# Side-chain choices in a minibinder for an actinomycete glutaredoxin

Our target was a glutaredoxin from Actinomycetes: MTAAPRAGTEPAEVILVTAPACHFCDDAHARLRDLQDVGLLRLRTVAADSDEGAALIATHRPAMFPLTLVEGRRFHDGRIPRGKLARLVTELEAR

Our starting point was a minibinder of 73 residues: MTIKDFIEEVIRLLEEHGGDMEIIRRYIERVARERPELDSHFFMQVVSDFEWYEENPKDFDSFEDDLYELLNQ

The two are predicted to dock like this:
């Protein structure tokens, strides 16, 4: 149970790097958007073929798309497993 | 065999063997060796999900849900 309100705490920044013909990008986007909508994170999407996207790919070398970064750290490649997403929610709620 | 057939067999094994990860791992490794034509984004995703649950066994009950979602992609 999370009792304390999250007043004054900035939400975690999440970057989702998407690519064309990406089977799982819509799923990851929808799940992360839901978390943004309730205030747990701030979602920013980046196209893989943009300058920023190319730099992120060179740095993190994802095996699959989408690439998800949480506060600049590699979080997941590809579709986010439900168990992993639930754990992220728990961690974000505890901030 | 198809990627759908593969995913359905992993689900069957989970249900039959009570989520015994070793049985699932051996099946996945056998398919990877014997069915290289299945090497696709979906196969990679099943392997990636399974590996995460191997490292996070408390959450393993959610693996079957992930497999059903992959079937509906």
């Amino acid at each position: 149970m999370t009792a304390a309100p999250r007043a004054g705490t900035e939400p975690a920044e999440v970057i989702l790097v998407t690519a064309p013909a990406c089977h799982f990008c819509d799923d990851a986007h929808a799940r992360l958007r839901d978390l943004q909508d309730v205030g747990l994170l701030r979602l920013r999407t980046v196209a893989a073929d943009s300058d920023e996207g190319a730099a992120l790919i060179a740095t993190h070398r994802p095996a699959m798309f989408p690439l998800t970064l949480v506060e600049g750290r590699r979080f997941h490649d590809g579709r986010i497993p439900r168990g992993k997403l639930a754990r992220l929610v728990t961690e974000l709620e505890a901030r | 065999m198809t990627i759908k057939d593969f995913i359905e067999e992993v689900i069957r094994l989970l249900e039959e063997h009570g989520g015994d990860m070793e049985i699932i791992r051996r099946y996945i490794e056998r398919v990877a060796r014997e069915r290289p034509e299945l090497d696709s984004h979906f196969f990679m995703q099943v392997v990636s999900d399974f590996e995460w649950y191997e490292e996070n066994p408390k959450d393993f009950d959610s693996f079957e849900d992930d497999l059903y979602e992959l079937l509906n992609q």

Let's begin with the site. The target offered nonpolar surface at Phe24, Met64 and Pro81, along with a positively charged stretch, running from a loop into a helix, that held Arg79, Arg82, Lys84 and Arg87. The binder faced it mainly with its third and fourth helices.

Every structure and binding change here was computed by a model, and none was measured. Each trial made one mutation in the best binder so far, which I'll call the template.

## 1. Phe42 to Tyr

Phe42, in the binder's third helix, rested against the target's Phe24. Incorporating Tyr was predicted to boost affinity, and this variant became the template.

The ring still met Phe24, while the binder's Gln73 left that residue to form a hydrogen bond with target Asp27. Any benefit of the added hydroxyl may therefore have been indirect.

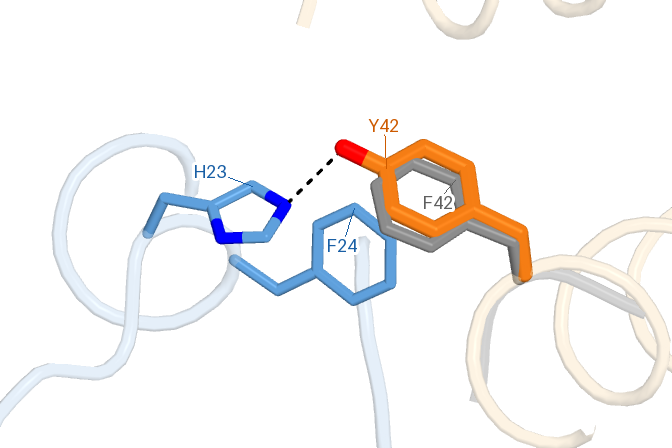
Phe42 to Tyr, with the old side chain in gray, the new one in orange, and target His23 and Phe24 in blue. Only one of the repeated predictions is pictured each time, with dashes for its possible hydrogen bonds; the text follows the consensus of the predictions, so the two can differ.

## 2. Asp49 to Gly

Further along that helix, Asp49 formed a salt bridge with the target's Arg79 and touched its Pro81. The computed result for Gly was far weaker binding.

The model could not place this variant with confidence. Glycine leaves no side chain to meet the target and tends to destabilize helices, and either could have mattered.

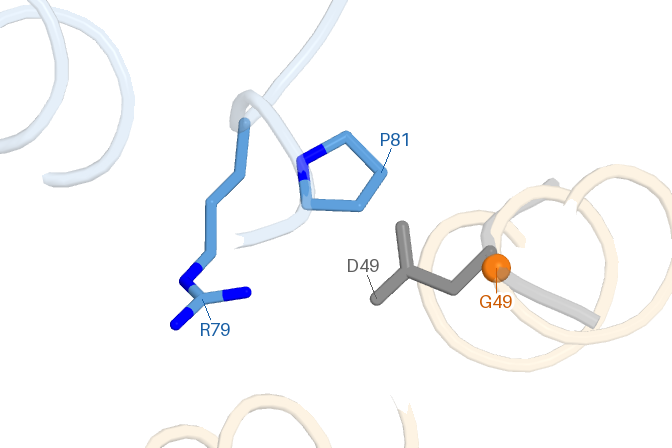
Asp49 to Gly, laid onto the template's pose, near target Arg79 and Pro81.

## 3. Trp52 to Gln

Trp52, also in the third helix, lay against target Gly83 and Lys84. Grafting Gln onto the template greatly loosened its predicted grip.

No reliable bound arrangement emerged. A broad indole ring can cover the backbone left exposed at a glycine, and glutamine was probably too small and polar for that job.

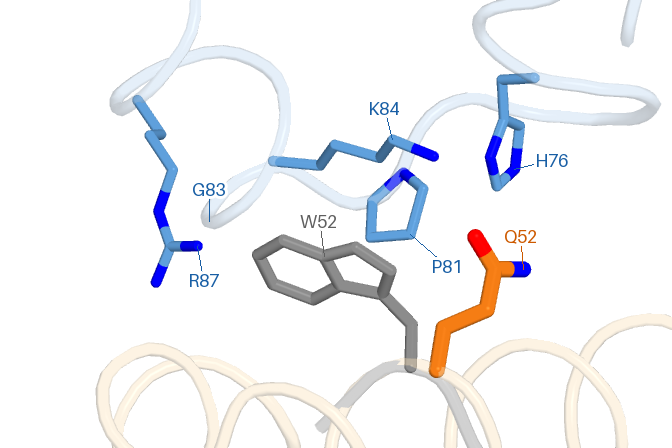
Trp52 to Gln, laid onto the template's pose, near target Pro81, Gly83, Lys84 and Arg87.

## 4. Asp66 to Glu

Now to the fourth helix, where Asp66 made a salt bridge with target Arg79, touched Pro81 and Arg82, and hydrogen-bonded to the Arg82 backbone. Incorporating Glu was predicted to reduce affinity sharply.

The charge was the same, yet the binder's placement became uncertain. I read that as a matter of reach: an extra methylene likely carried the carboxylate past its partners.

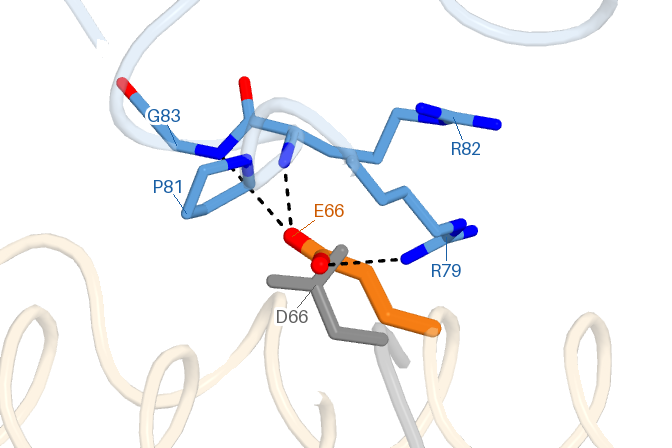
Asp66 to Glu beside target Arg79, Pro81 and Arg82.

## 5. Trp52 to Asp

Here Asp replaced the tryptophan that covered target Gly83 and Lys84. Computed binding was far weaker.

Again the model found no convincing way to seat the binder. An acid might seem suited to such a basic neighborhood, but charge apparently could not substitute for the ring's surface.

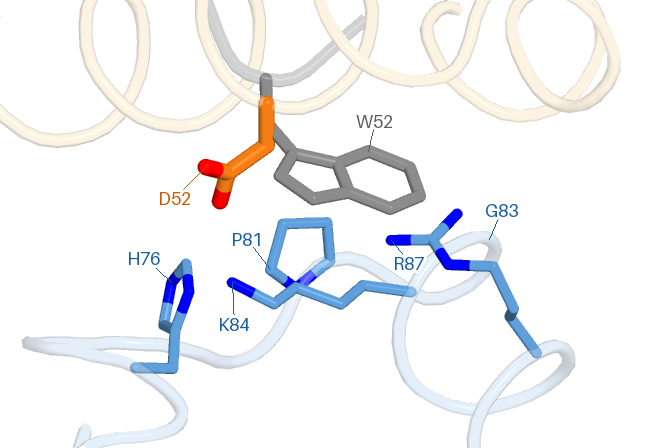
Trp52 to Asp beside target Gly83, Lys84 and Arg87.

## 6. Tyr42 to Met

The template's Tyr42 leaned on target Phe24. Grafting in Met loosened the modelled grip.

Methionine still reached Phe24, but the hydrogen bond from binder Gln73 to target Asp27 disappeared. A flexible chain may have been a poorer partner for Phe24 than a flat ring.

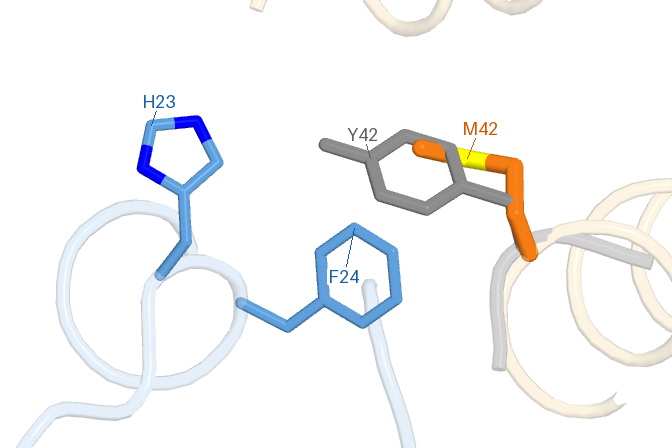
Tyr42 to Met beside target His23 and Phe24.

## 7. Asn56 to Phe

Asn56, in the loop between the binder's third and fourth helices, hydrogen-bonded to target Arg87. Incorporating Phe was expected to reduce affinity.

The new ring lay against Arg87, and binder Glu69 picked up packing with target Arg79. Those contacts seemingly did not repay the lost hydrogen bond.

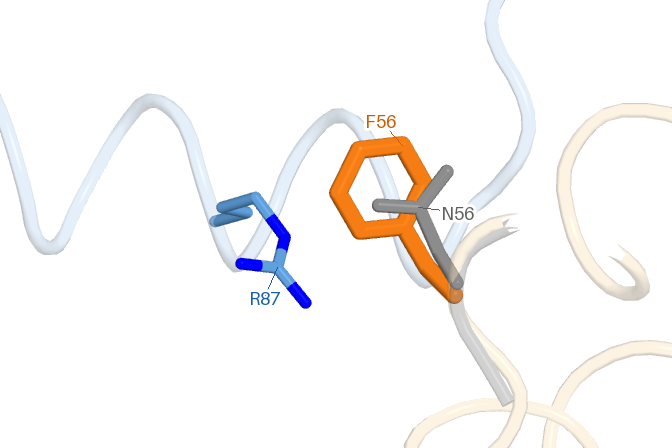
Asn56 to Phe beside target Arg87.

## 8. Asp66 to Leu

Recall that Asp66 engaged the target's Arg79, Pro81 and Arg82. For Leu, similar in shape but nonpolar, the model computed much weaker binding.

Only a backbone hydrogen bond with Arg79 was left at this position. Binder Gln73 regained target Phe24, but binder Asp49 and Tyr53 lost target Pro81, and Trp52 lost target Gly83. Removing the carboxylate seemed to unsettle the neighboring helix too.

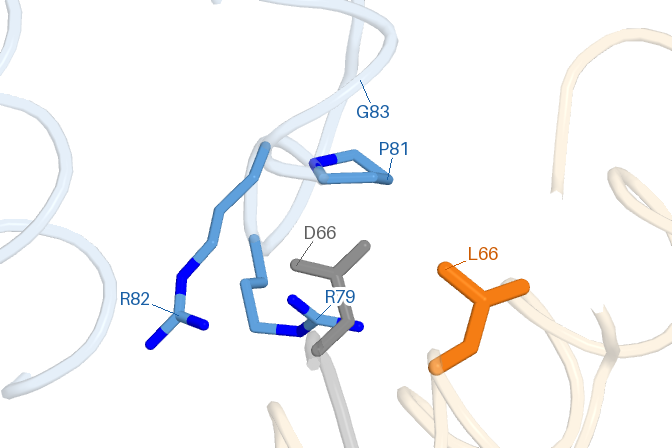
Asp66 to Leu beside target Arg79, Pro81, Arg82 and Gly83.

## 9. Asp66 to Gly

This mutation removed the side chain that linked target Arg79 and Arg82 altogether. Grafting Gly onto the template loosened its predicted grip severely.

Like leucine, glycine made just a backbone hydrogen bond with Arg79, although binder Trp52 gained contact with target Pro81. Unwanted bulk could not explain this loss, which pointed again to the missing carboxylate.

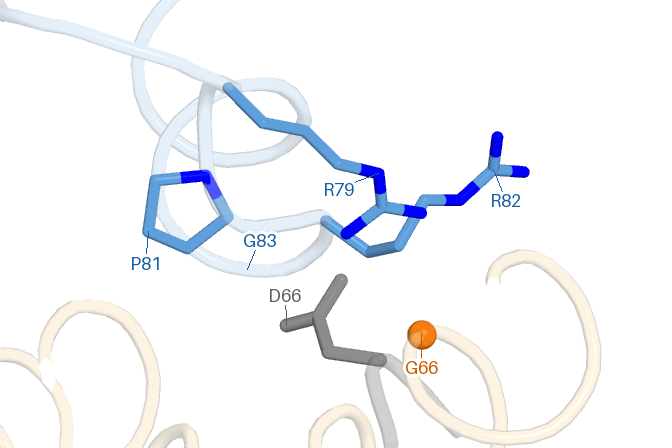
Asp66 to Gly beside target Arg79, Pro81 and Arg82.

## 10. Tyr42 to Gln

Back in the third helix, Tyr42 presented its ring to target Phe24. Incorporating Gln was predicted to cut affinity steeply.

Glutamine only grazed Phe24, and binder Gln73 lost its hydrogen bond to target Asp27. A polar amide probably offered the target's ring too little nonpolar surface.

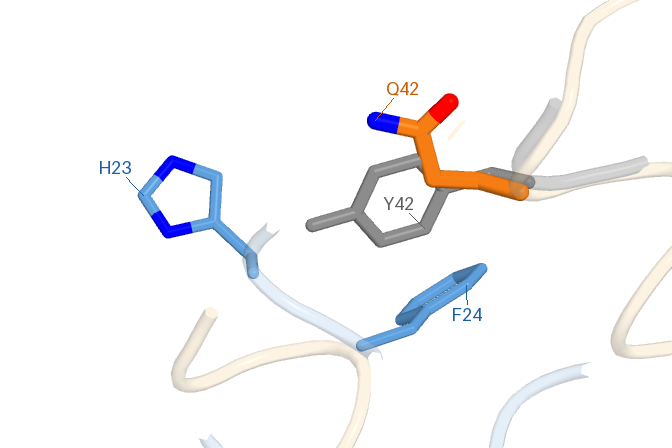
Tyr42 to Gln beside target His23 and Phe24.

## 11. Gln45 to Ile

One helical turn away, Gln45 touched target Phe24 and Arg79 and hydrogen-bonded to the Arg79 backbone. The calculation for Ile gave far weaker binding.

Isoleucine kept the Phe24 contact but lost Arg79 entirely. Its shorter, branched side chain cannot form hydrogen bonds, which likely explained the drop.

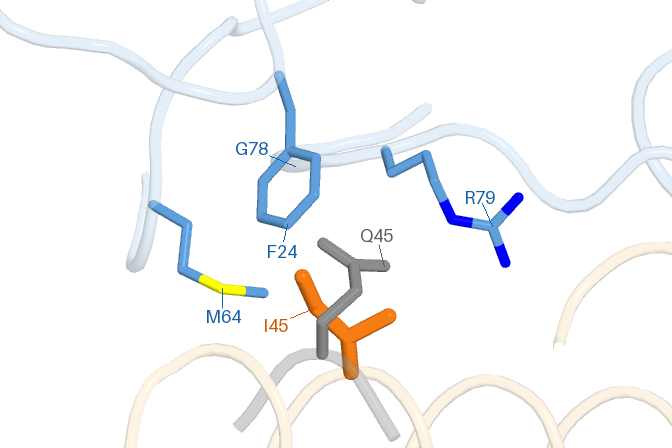
Gln45 to Ile beside target Phe24, Gly78 and Arg79.

## 12. Gln45 to Glu

Here the same amide, with its hydrogen bond to the target's Arg79 backbone, became an acid of nearly identical shape. Grafting in Glu loosened the predicted grip, though less than Ile had.

The old contacts survived, Glu45 also reached target Met64, and binder Gln73 touched target Phe24. The contacts therefore did not explain the loss. One possibility was the cost of partly burying a charge.

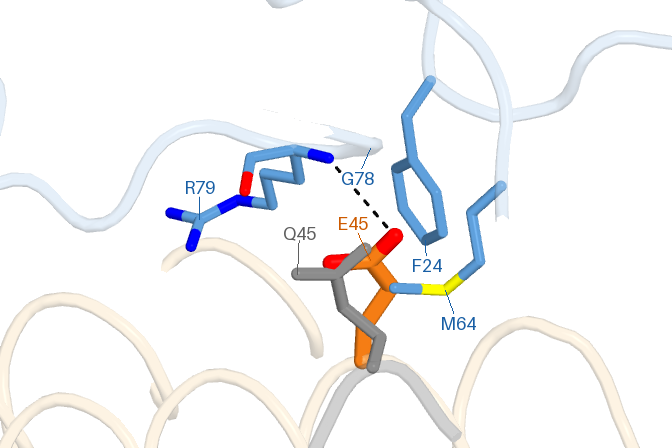
Gln45 to Glu beside target Phe24, Met64 and Arg79.

## 13. Tyr42 to Arg

This mutation exchanged the ring against target Phe24 for a long, positive side chain. Incorporating Arg was predicted to reduce affinity.

Arginine found no lasting partner. Binder Gln73 traded its bond to target Asp27 for contact with Phe24, and binder Glu69 shifted its packing from target Arg82 to Arg79. Lost ring packing was the likely cost, though the contacts left unclear why Gln had fared worse.

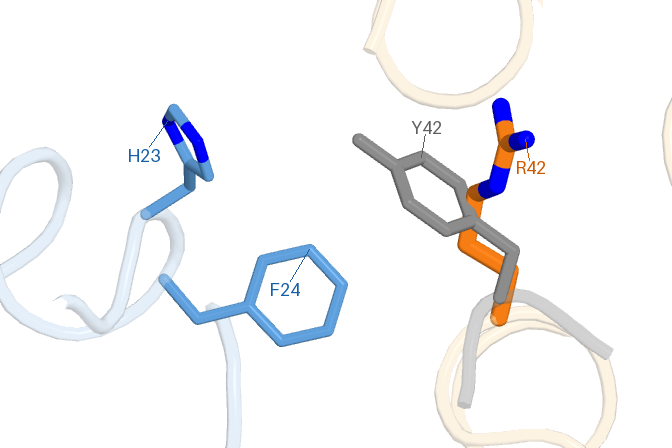
Tyr42 to Arg beside target His23 and Phe24.

## 14. Ser48 to Arg

Ser48, in the third helix, only brushed target Met64, His76 and Asp77. Computed binding with Arg was essentially unaltered, so the template kept Ser.

Arginine lay against Met64, formed a salt bridge with Asp77 and hydrogen-bonded to its backbone, while binder Trp52 reached target Pro81. Perhaps the cost of immobilizing and desolvating a long side chain cancelled those gains.

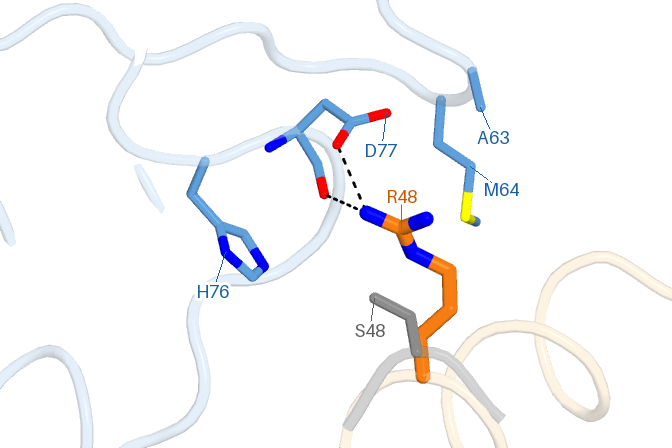
Ser48 to Arg beside target Met64, His76 and Asp77.

## 15. Glu69 to Asp

Glu69, in the fourth helix, formed salt bridges with target Arg79 and Arg82, rested on the latter, and sat near the target's negative Asp27. Grafting in Asp improved the predicted grip, and this variant became the template.

The salt bridges remained, the packing moved to Arg79, and the close approach to Asp27 was gone. Binder Trp52 and Gln73 also gained contact with target Pro81 and Phe24, respectively. The shorter acid plausibly kept the attraction while easing the repulsion.

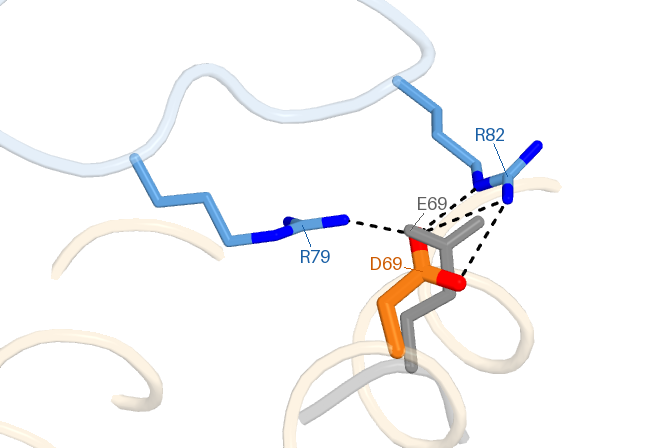
Glu69 to Asp beside target Arg79 and Arg82.

## 16. Tyr42 to Phe

In the template carrying Asp69, Tyr42 still met target Phe24. Restoring Phe was predicted to leave affinity about the same, and Tyr stayed.

Phenylalanine kept that contact, binder His41 gained target His23, and binder Leu70 lost target Arg79. Set beside the first trial, this suggested that the ring mattered most, while the hydroxyl's value depended on its surroundings.

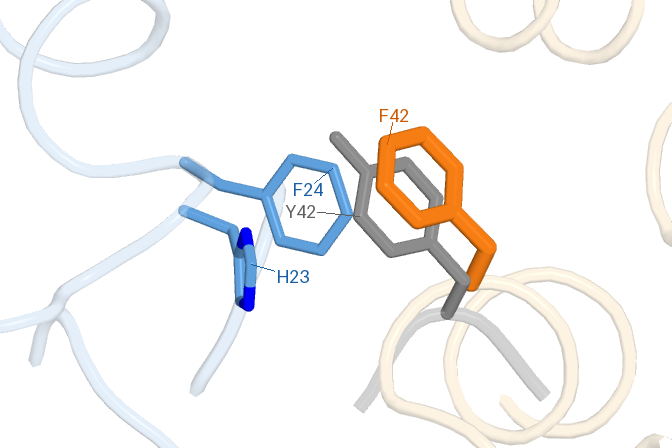
Tyr42 to Phe beside target His23 and Phe24.

## 17. Asp65 to Gly

Asp65, in the fourth helix, made only glancing contact with target Arg82. The computed result for Gly was much the same binding, and the template retained Asp.

Glycine was similarly remote from Arg82. Unlike its neighbor Asp66, this aspartate apparently contributed little.

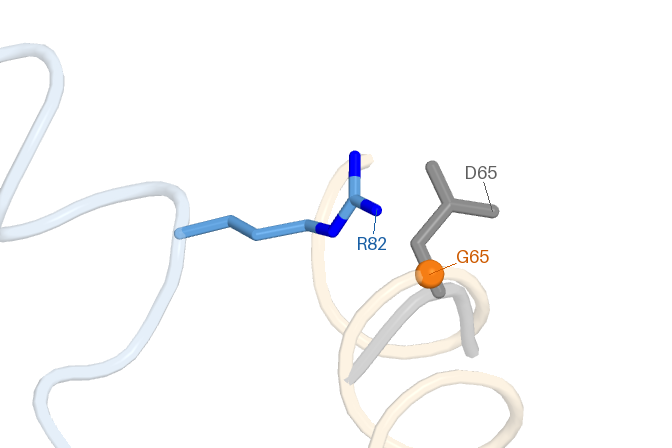
Asp65 to Gly beside target Arg82.

## 18. Asp49 to Thr

In the current template, Asp49 reached from the third helix to form a salt bridge with target Arg79. Grafting in Thr improved the modelled grip, and the mutation was kept.

Threonine gave up the salt bridge and settled against target Pro81. Binder Asp65 gained packing with target Arg82, while binder Gln73 left target Phe24. Taken with the glycine result, this suggested that a small side chain fitting against the proline mattered more than charge, perhaps because binder Asp66 and Asp69 already paired with Arg79.

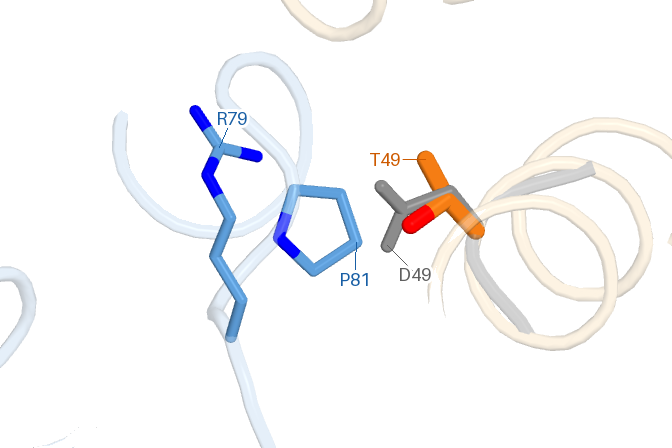
Asp49 to Thr beside target Arg79 and Pro81.

## What the predictions favored

The best design combined Phe42 to Tyr, Glu69 to Asp and Asp49 to Thr. It ranked far above the start in predicted binding, and its interface was modelled with confidence.

Here is its sequence: MTIKDFIEEVIRLLEEHGGDMEIIRRYIERVARERPELDSHYFMQVVSTFEWYEENPKDFDSFEDDLYDLLNQ

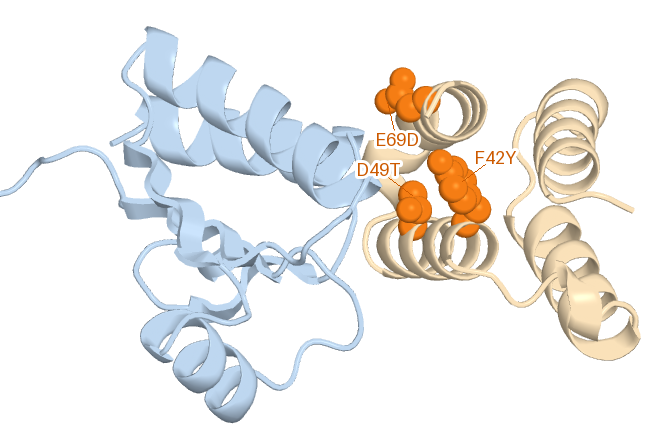
The whole final complex, with the target in pale blue, the binder in pale orange, and side chains that differ from the start as orange spheres.

So what did this target want from a binder? The predictions favored Asp at binder position 66, a short acid spanning target Arg79 and the Arg82 backbone, and Trp at 52, a broad ring over target Gly83 and Lys84. They also favored a neutral Gln at 45 to meet the target's Arg79 backbone, and an aromatic ring at 42 against its Phe24.

Around that core, the model preferred Thr at 49 against target Pro81, a hydrogen-bonding Asn at 56 for target Arg87, and Asp at 69 for target Arg79 and Arg82. The mutations tried at 48 and 65 made little difference.

The changes to avoid, by these predictions, were lengthening or removing the acid at 66, giving up the rings at 42 and 52, putting a hydrophobe or an acid at 45, and placing Gly at 49 or Phe at 56. Even on this basic surface, negative charge seemed to help only where its position and reach fitted the site.